Side-chain replacements in a 78-residue minibinder

The target is a dinitrogenase iron-molybdenum cofactor biosynthesis domain-containing protein from Pseudomonadota.

Target sequence: MQIAITSQNRKTITEHAGKCRKFWLYDIDADRIAGKRLVELPIEQSFHASHAGLPDALAGINVLITGGMGSNLFRRLIDLGVQLLLACEEDPDRAIADFLAGCLLTRSLVFACDDEHHSH

Starting binder sequence: MSPLERELRDFLSRLIAEGLSKRLVRFMLERQVEQLFVYRTFELKDEGRGSRRGVRRQRRIHRRVGAKVLREMDRRMA

In silico complex, binder last:
């Protein structure tokens, strides 16, 4: 199982997944972390810039953990079969540990809006 | 046992055999259920023709709940 976490600053979980280009990618083997690496999306493959499939660096993910996302990105990722978790935790390693323990605290999605919905 | 109940049982048995903990399996299932009900709001917006009466009523309920979640997501974008 592969889990991506949005982390634009490489230290904390990003609260706006749509513009994020840097992710911690965790490989999970049953209940253990088998690997962790930083991946960076090309600018043209960020979720904001491209609306086609998953970016190449994320093509194998099963789960995306982020602090927030807009409703359009939410729909897109579910269409692609990705499980989405809106974590209250700010630390990527702790979020993975809490996920594996089955106790990751999650919340409703919150995003800054710049989509076609003509928000205020 | 219905065919759907057998499929669910077999899937859960595979997850257990892979060594996933009870707590993790329950957590993942709960999040998937919630996520899929919100996602159903988009499907019901895209579907309109040929719906049966009972399906239309069920779709209306799912749309209202999902729309609430989506509005909350977008409300916090300011």
């Amino acid at each position: 199982m592969q889990i991506a976490i949005t982390s634009q600053n490489r230290k904390t979980i990003t609260e706006h997944a749509g513009k994020c280009r840097k992710f911690w990618l965790y490989d999970i083997d049953a209940d253990r972390i088998a690997g962790k690496r930083l991946v960076e999306l090309p600018i043209e493959q960020s979720f904001h810039a491209s609306h086609a499939g998953l970016p190449d660096a994320l093509a194998g993910i099963n789960v995306l953990i982020t602090g927030g996302m807009g409703s359009n990105l939410f729909r897109r990722l579910i269409d692609l079969g990705v499980q989405l978790l809106l974590a209250c935790e700010e630390d990527p390693d702790r979020a993975i540990a809490d996920f594996l323990a089955g106790c990751l605290l999650t919340r409703s999605l919150v995003f800054a809006c710049d989509d076609e919905h003509h928000s205020h | 046992m219905s065919p759907l109940e057998r499929e669910l049982r077999d899937f859960l048995s595979r997850l257990i055999a892979e060594g996933l903990s009870k707590r993790l399996v329950r957590f993942m299932l709960e999040r998937q259920v919630e996520q899929l009900f919100v996602y159903r709001t988009f499907e019901l917006k895209d579907e309109g023709r040929g719906s049966r009466r009972g399906v239309r009523r069920q779709r209306r309920i799912h749309r209202r709940v999902g729309a609430k979640v989506l509005r909350e997501m977008d409300r916090r974008m300011a």

Every structure and binding outcome described here comes from computation rather than experiment.

(1) The first candidate carries L20F, at a binder loop residue that rests against target A30. With this replacement, predicted affinity falls. The candidate has no reliable modelled pose, possibly because the loop site accommodates a rigid ring poorly. The starting binder remains the parent sequence.

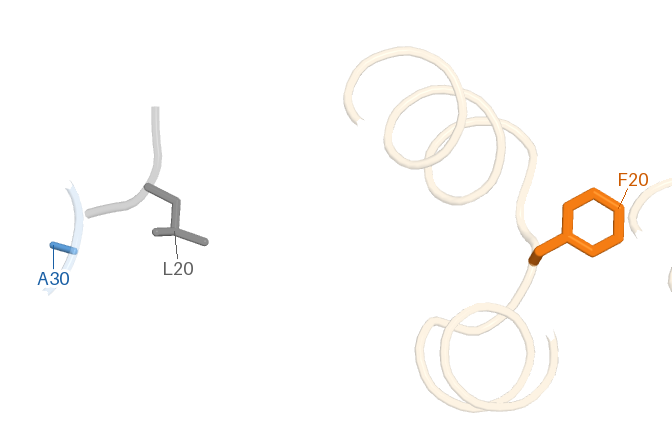
L20F overlaid on the parent pose near target A30, with the old side chain gray, the new one orange and target residues blue. Only one of the repeated predictions is pictured each time, with dashes for its possible hydrogen bonds; some don't hold up in repeat predictions, and the text doesn't count them.

(2) L24E alters a helix 2 residue that contacts target F99 and L100, and E72R a helix 3 residue with no consistent target contact. With both included, the binder is predicted to underperform the parent sequence. No dependable pose emerges. Placing a carboxylate against two hydrophobic side chains is the likelier cause, although the replacements are not tested separately.

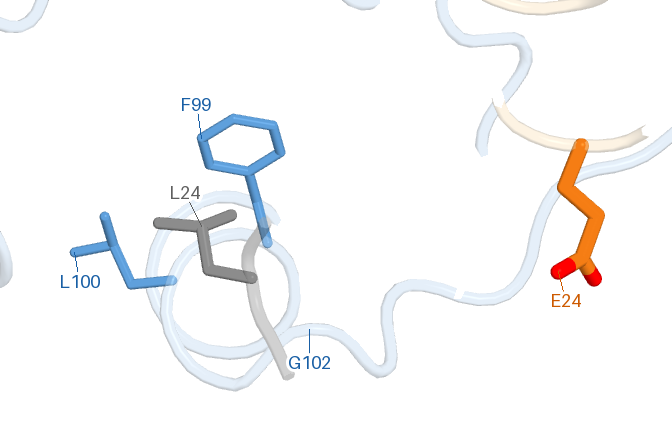
L24E overlaid on the parent pose near target F99, L100 and G102.

(3) F27I changes a helix 2 ring lying against target L85, F99, G102 and L104, while A78M changes the binder's last residue, which has no steady partner. Relative to the parent sequence, the candidate is predicted to bind more weakly. Its placement is uncertain, but isoleucine may cover less of this broad patch than phenylalanine does.

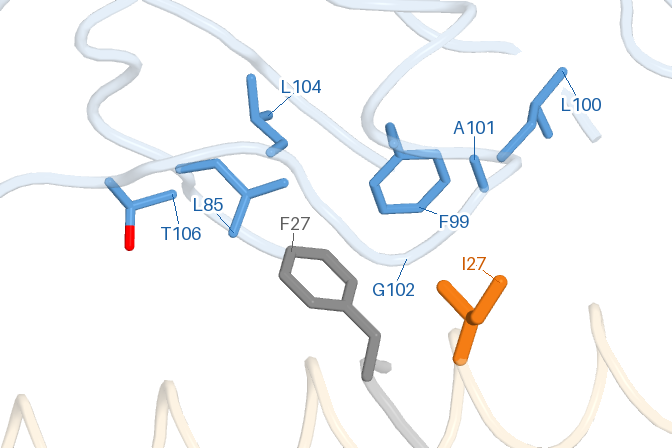
F27I with target residues including L85, F99, G102 and L104.

(4) This candidate combines L20V, L24V and M28N. Binder L20 touches target A30, binder L24 touches target F99 and L100, and binder M28 meets target F99 while hydrogen-bonding through its backbone to target Q83. With these replacements, the complex is expected to form less readily. No pose is well defined, and the combined loss of nonpolar surface is a plausible cause.

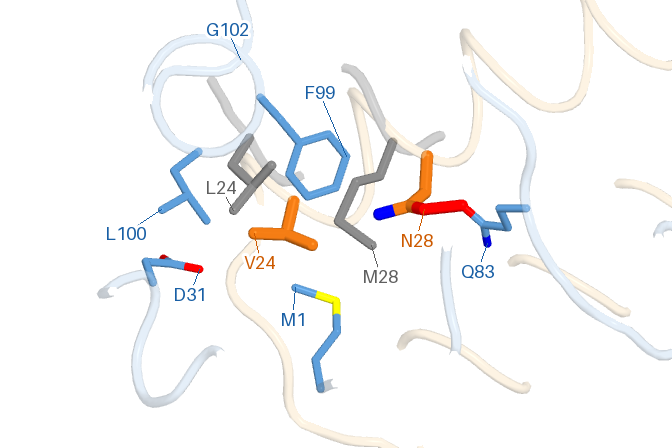
M28N and L24V with target residues including Q83, F99 and L100.

(5) Y39K replaces a helix 2 tyrosine that lies against target R75, I78 and D79 and hydrogen-bonds to the last of these. With lysine introduced, predicted affinity rises, and the candidate becomes the parent sequence. Binder K39 keeps only the I78 contact, while binder R31 and Q32 gain hydrogen bonds to target Q83 and binder M28 loses its own. The gain may reflect this rearrangement or a positive charge near target D79, although no salt bridge appears in this model.

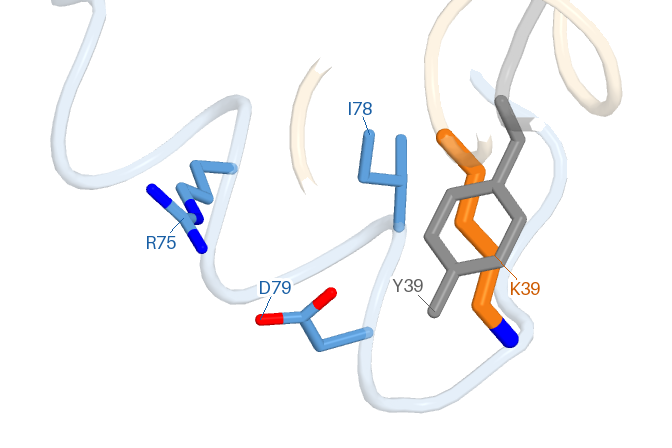
Y39K with target R75, I78 and D79.

(6) V38Y and F42W in helix 2 accompany R56H in helix 3. Binder V38 contacts target F74, L109 and V110, binder F42 contacts target F74 and R75, and binder R56 has no steady partner. With all three included, the candidate is predicted to trail the parent sequence. It cannot be placed reliably, perhaps because two enlarged aromatic side chains one turn apart crowd target F74.

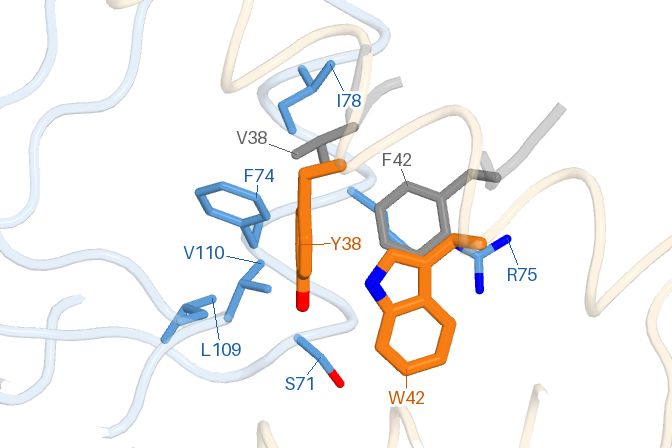
V38Y and F42W with target residues including F74, R75, L109 and V110.

(7) L20F, beside target A30, is combined with Q35N and D46E in helix 2. Binder Q35 contacts target I78, Q83 and L109 and hydrogen-bonds to Q83 and the backbone of V82 and L84; binder D46 forms a salt bridge with target R75. Against the parent sequence, predicted binding is far weaker. No clear pose results. L20F is unfavorable alone in candidate 1, so the loss says little about the other two replacements.

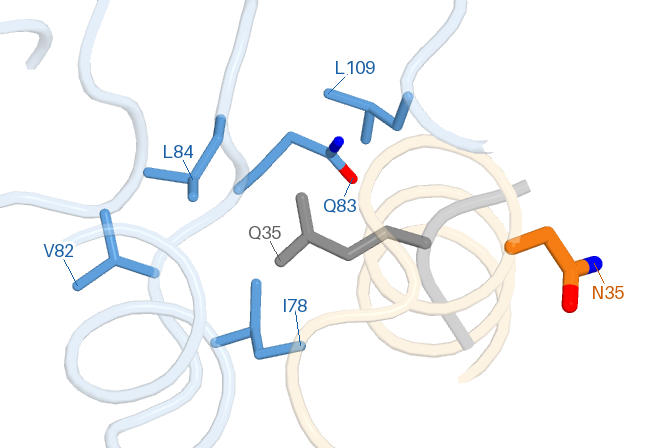
Q35N overlaid on the parent pose near target I78, V82, Q83, L84 and L109.

(8) L20F is now made alone in the K39 parent sequence, where the leucine still touches target A30. The complex is expected to form far less readily. The pose is again unresolved, and the ring alone could account for the loss in candidate 7.

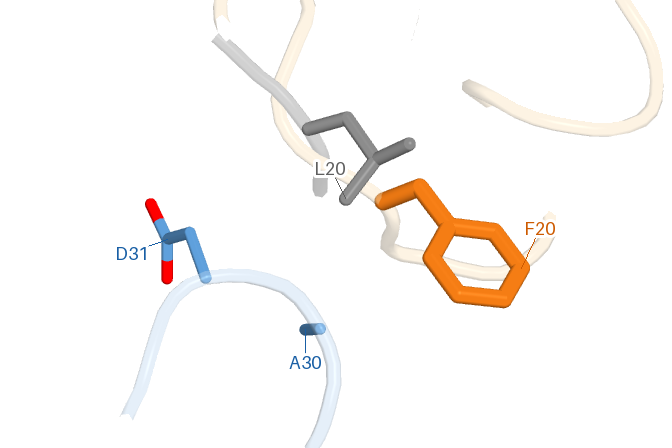
L20F overlaid on the parent pose near target A30 and D31.

(9) R23A shortens a helix 2 residue that only grazes target A101 and G102, and F42L replaces the ring against target F74 and R75. With the pair introduced, predicted affinity rises sharply, and both are carried forward. The binder shifts: its L42 adds target F111, its L20 and M28 reach target M1, and its E18 hydrogen-bonds to the M1 backbone. Binder A23 remains marginal, and some hydrogen bonds to target Q83 and S108 disappear. Smaller side chains may let the helix settle more favorably, but neither replacement can be credited alone.

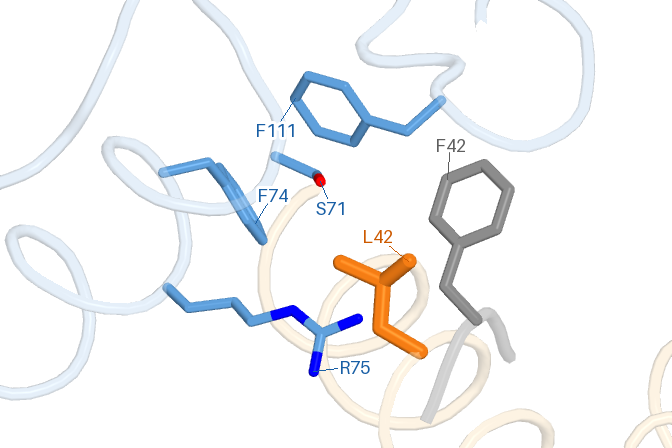
F42L with target S71, F74, R75 and F111, the earlier binder overlaid on the new pose.

(10) Q32E changes a helix 2 amide hydrogen-bonded to target Q83, and V38M a side chain touching target F74, L109 and F111. With both present, the binder is predicted to fall far short of the parent sequence. No trustworthy pose is available to separate their effects. One possibility is that glutamate pays a desolvation cost that neutral Q83 cannot offset.

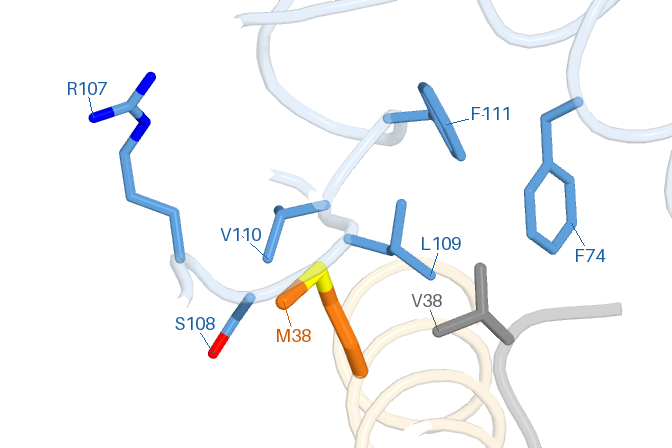
V38M overlaid on the parent pose near target residues including F74, L109, V110 and F111.

(11) L20F is paired with Q35N. Binder L20 now contacts target M1 and A30, while binder Q35 touches target F74, I78 and Q83 and bonds to the backbone of V82 and L84. Compared with the parent sequence, modelled binding is much weaker. As with every F20 candidate so far, the pose is undefined, which casts more suspicion on the ring than on the asparagine.

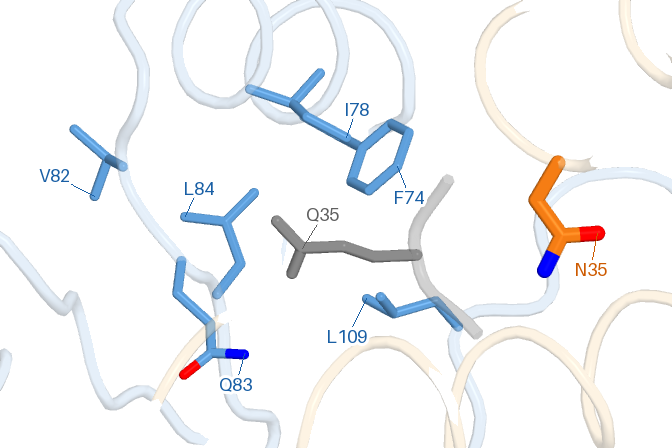
Q35N overlaid on the parent pose near target residues including F74, I78, Q83 and L84.

(12) F27I, L42I and D46E all fall in helix 2. The original residues respectively cover target L85, F99, G102 and L104, touch target F74, R75 and F111, and pair with the charge of target R75. After these replacements, the complex is expected to form much less readily. No reliable contacts can be assigned. Loss of the ring is a suspect shared with candidate 3, and two β-branched residues may also destabilize the helix.

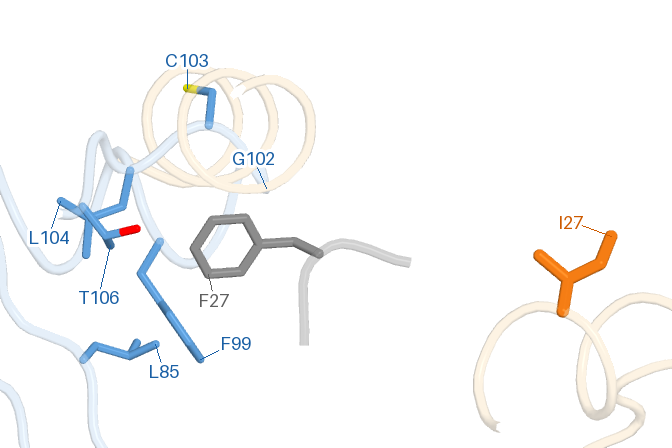
F27I overlaid on the parent pose near target residues including L85, F99, G102 and L104.

(13) L24I, F27V and Q32N alter, respectively, the leucine on target F99 and L100, the ring on target L85, F99, G102 and L104, and the amide bonded to target Q83. With these introduced, predicted affinity drops steeply. Binder I24 and N32 keep their predecessors' partners, but binder V27 retains only target G102, and the hydrogen bond from binder E18 to target M1 is lost. Reduced coverage at position 27 is the likeliest explanation.

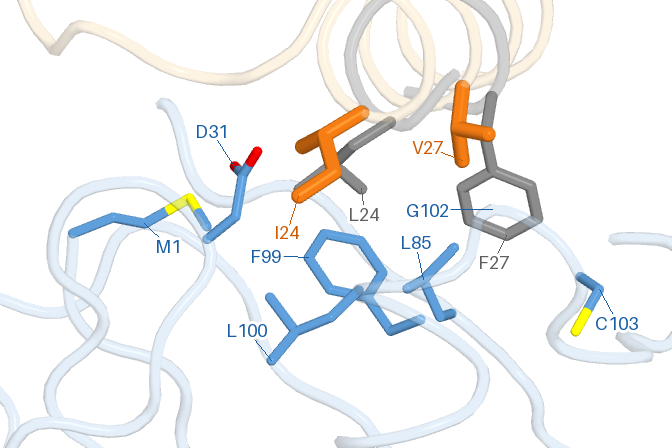
F27V and L24I with target residues including L85, F99, L100 and G102.

(14) Q35N, V38M and E43D are combined in helix 2. Binder Q35 contacts target F74, I78 and Q83 and the V82 and L84 backbone, binder V38 contacts target F74, L109 and F111, and binder E43 has no steady partner. With all three included, the candidate is predicted to outbind the parent sequence, which it replaces. Binder N35 keeps the hydrogen bond to target L84 and now also nestles against it, binder M38 meets target F74, L109 and V110, and binder D43 forms a salt bridge with target R75. Both fit and charge pairing may contribute. The earlier losses with N35 or M38 may therefore stem from their accompanying replacements, or the two may need each other.

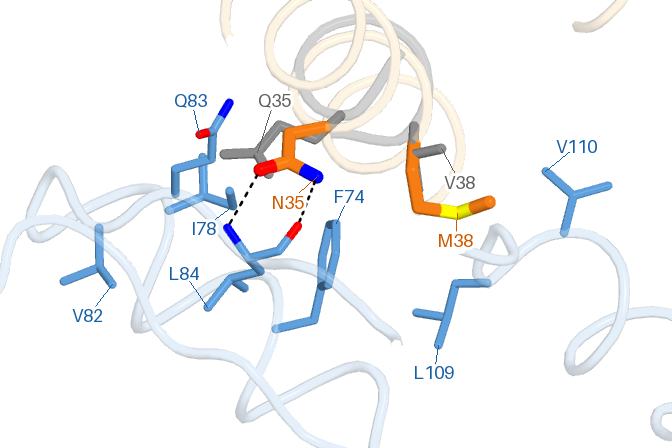
Q35N and V38M with target residues including F74, I78, L84, L109 and V110.

(15) L36P replaces a helix 2 residue that only brushes target I78. Relative to the parent sequence, the candidate is predicted to bind far more weakly. It has no settled pose. Proline lacks a backbone amide hydrogen and probably distorts the helix that carries most of the interface.

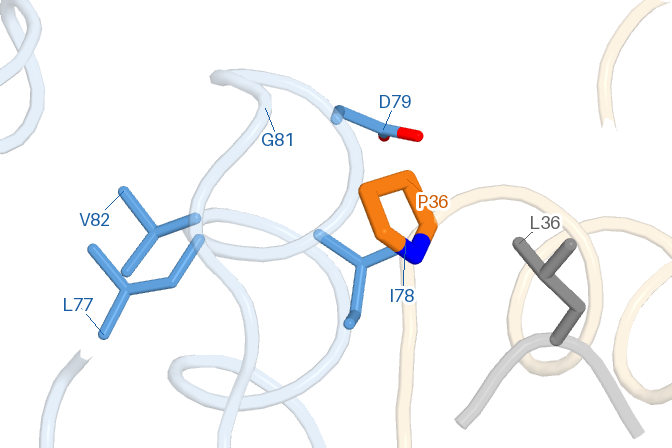
L36P overlaid on the parent pose near target residues including I78, D79 and V82.

(16) N35Q and M38V restore two starting residues while binder D43 stays. In the parent sequence, N35 touches target F74, I78 and L84, and M38 touches target F74, L109 and V110. With this reversal, the complex is expected to form far less readily. Binder Q35 trades packing against target L84 for Q83, and binder V38 trades target V110 for F111. Binder M28 also loses target M1, and binder Q32 its hydrogen bond to target Q83. D43 alone thus seems insufficient to explain the gain in candidate 14, though the contributions of N35 and M38 remain unseparated.

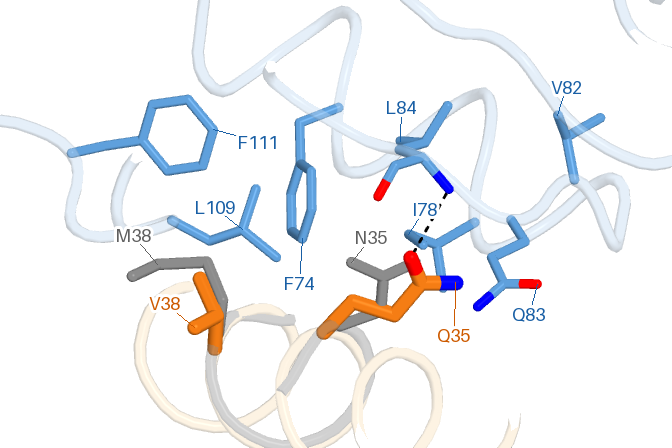
N35Q and M38V with target residues including F74, I78, Q83, L84 and F111.

Candidate 14 is the best design overall. It carries R23A, Q35N, V38M, Y39K, F42L and E43D, has a confidently modelled interface, and is predicted to bind far better than the starting binder.

Final binder sequence: MSPLERELRDFLSRLIAEGLSKALVRFMLERQVENLFMKRTLDLKDEGRGSRRGVRRQRRIHRRVGAKVLREMDRRMA

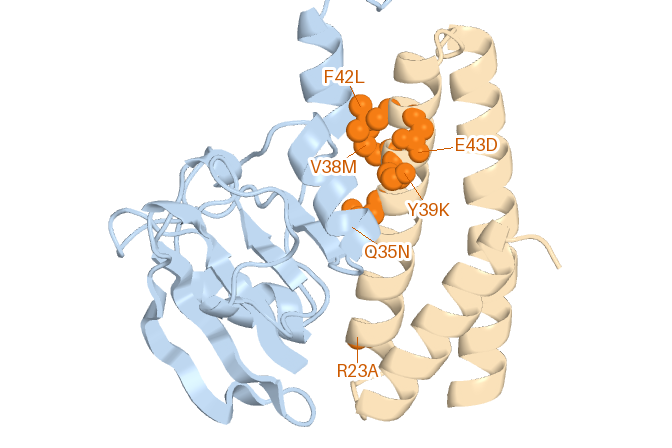
The final complex, with the target pale blue, the binder pale orange and side chains that differ from the start shown as orange spheres.

The predictions favor an unbroken helix 2 that presents two nonpolar patches with amides between them. In the first patch, binder L20 and M28 meet target M1, binder L24 covers target F99 and L100, and the aromatic binder F27 spans target F99, G102 and L104. In the middle, binder Q32 and N35 hydrogen-bond to target Q83 and the L84 backbone. In the second patch, a flexible methionine at binder position 38, favored together with N35, reaches target F74, L109 and V110, and leucine at 42, favored together with A23, lies against target S71 and R75. Complementary charges complete the interface, with binder K39 facing target D79 and binder D43 and D46 facing target R75.

The predictions most clearly disfavor phenylalanine at binder position 20 and proline at 36. On the less direct evidence of combined replacements, they also disfavor small branched residues at 27, acidic residues at 24 or 32, and larger aromatics at 38 and 42.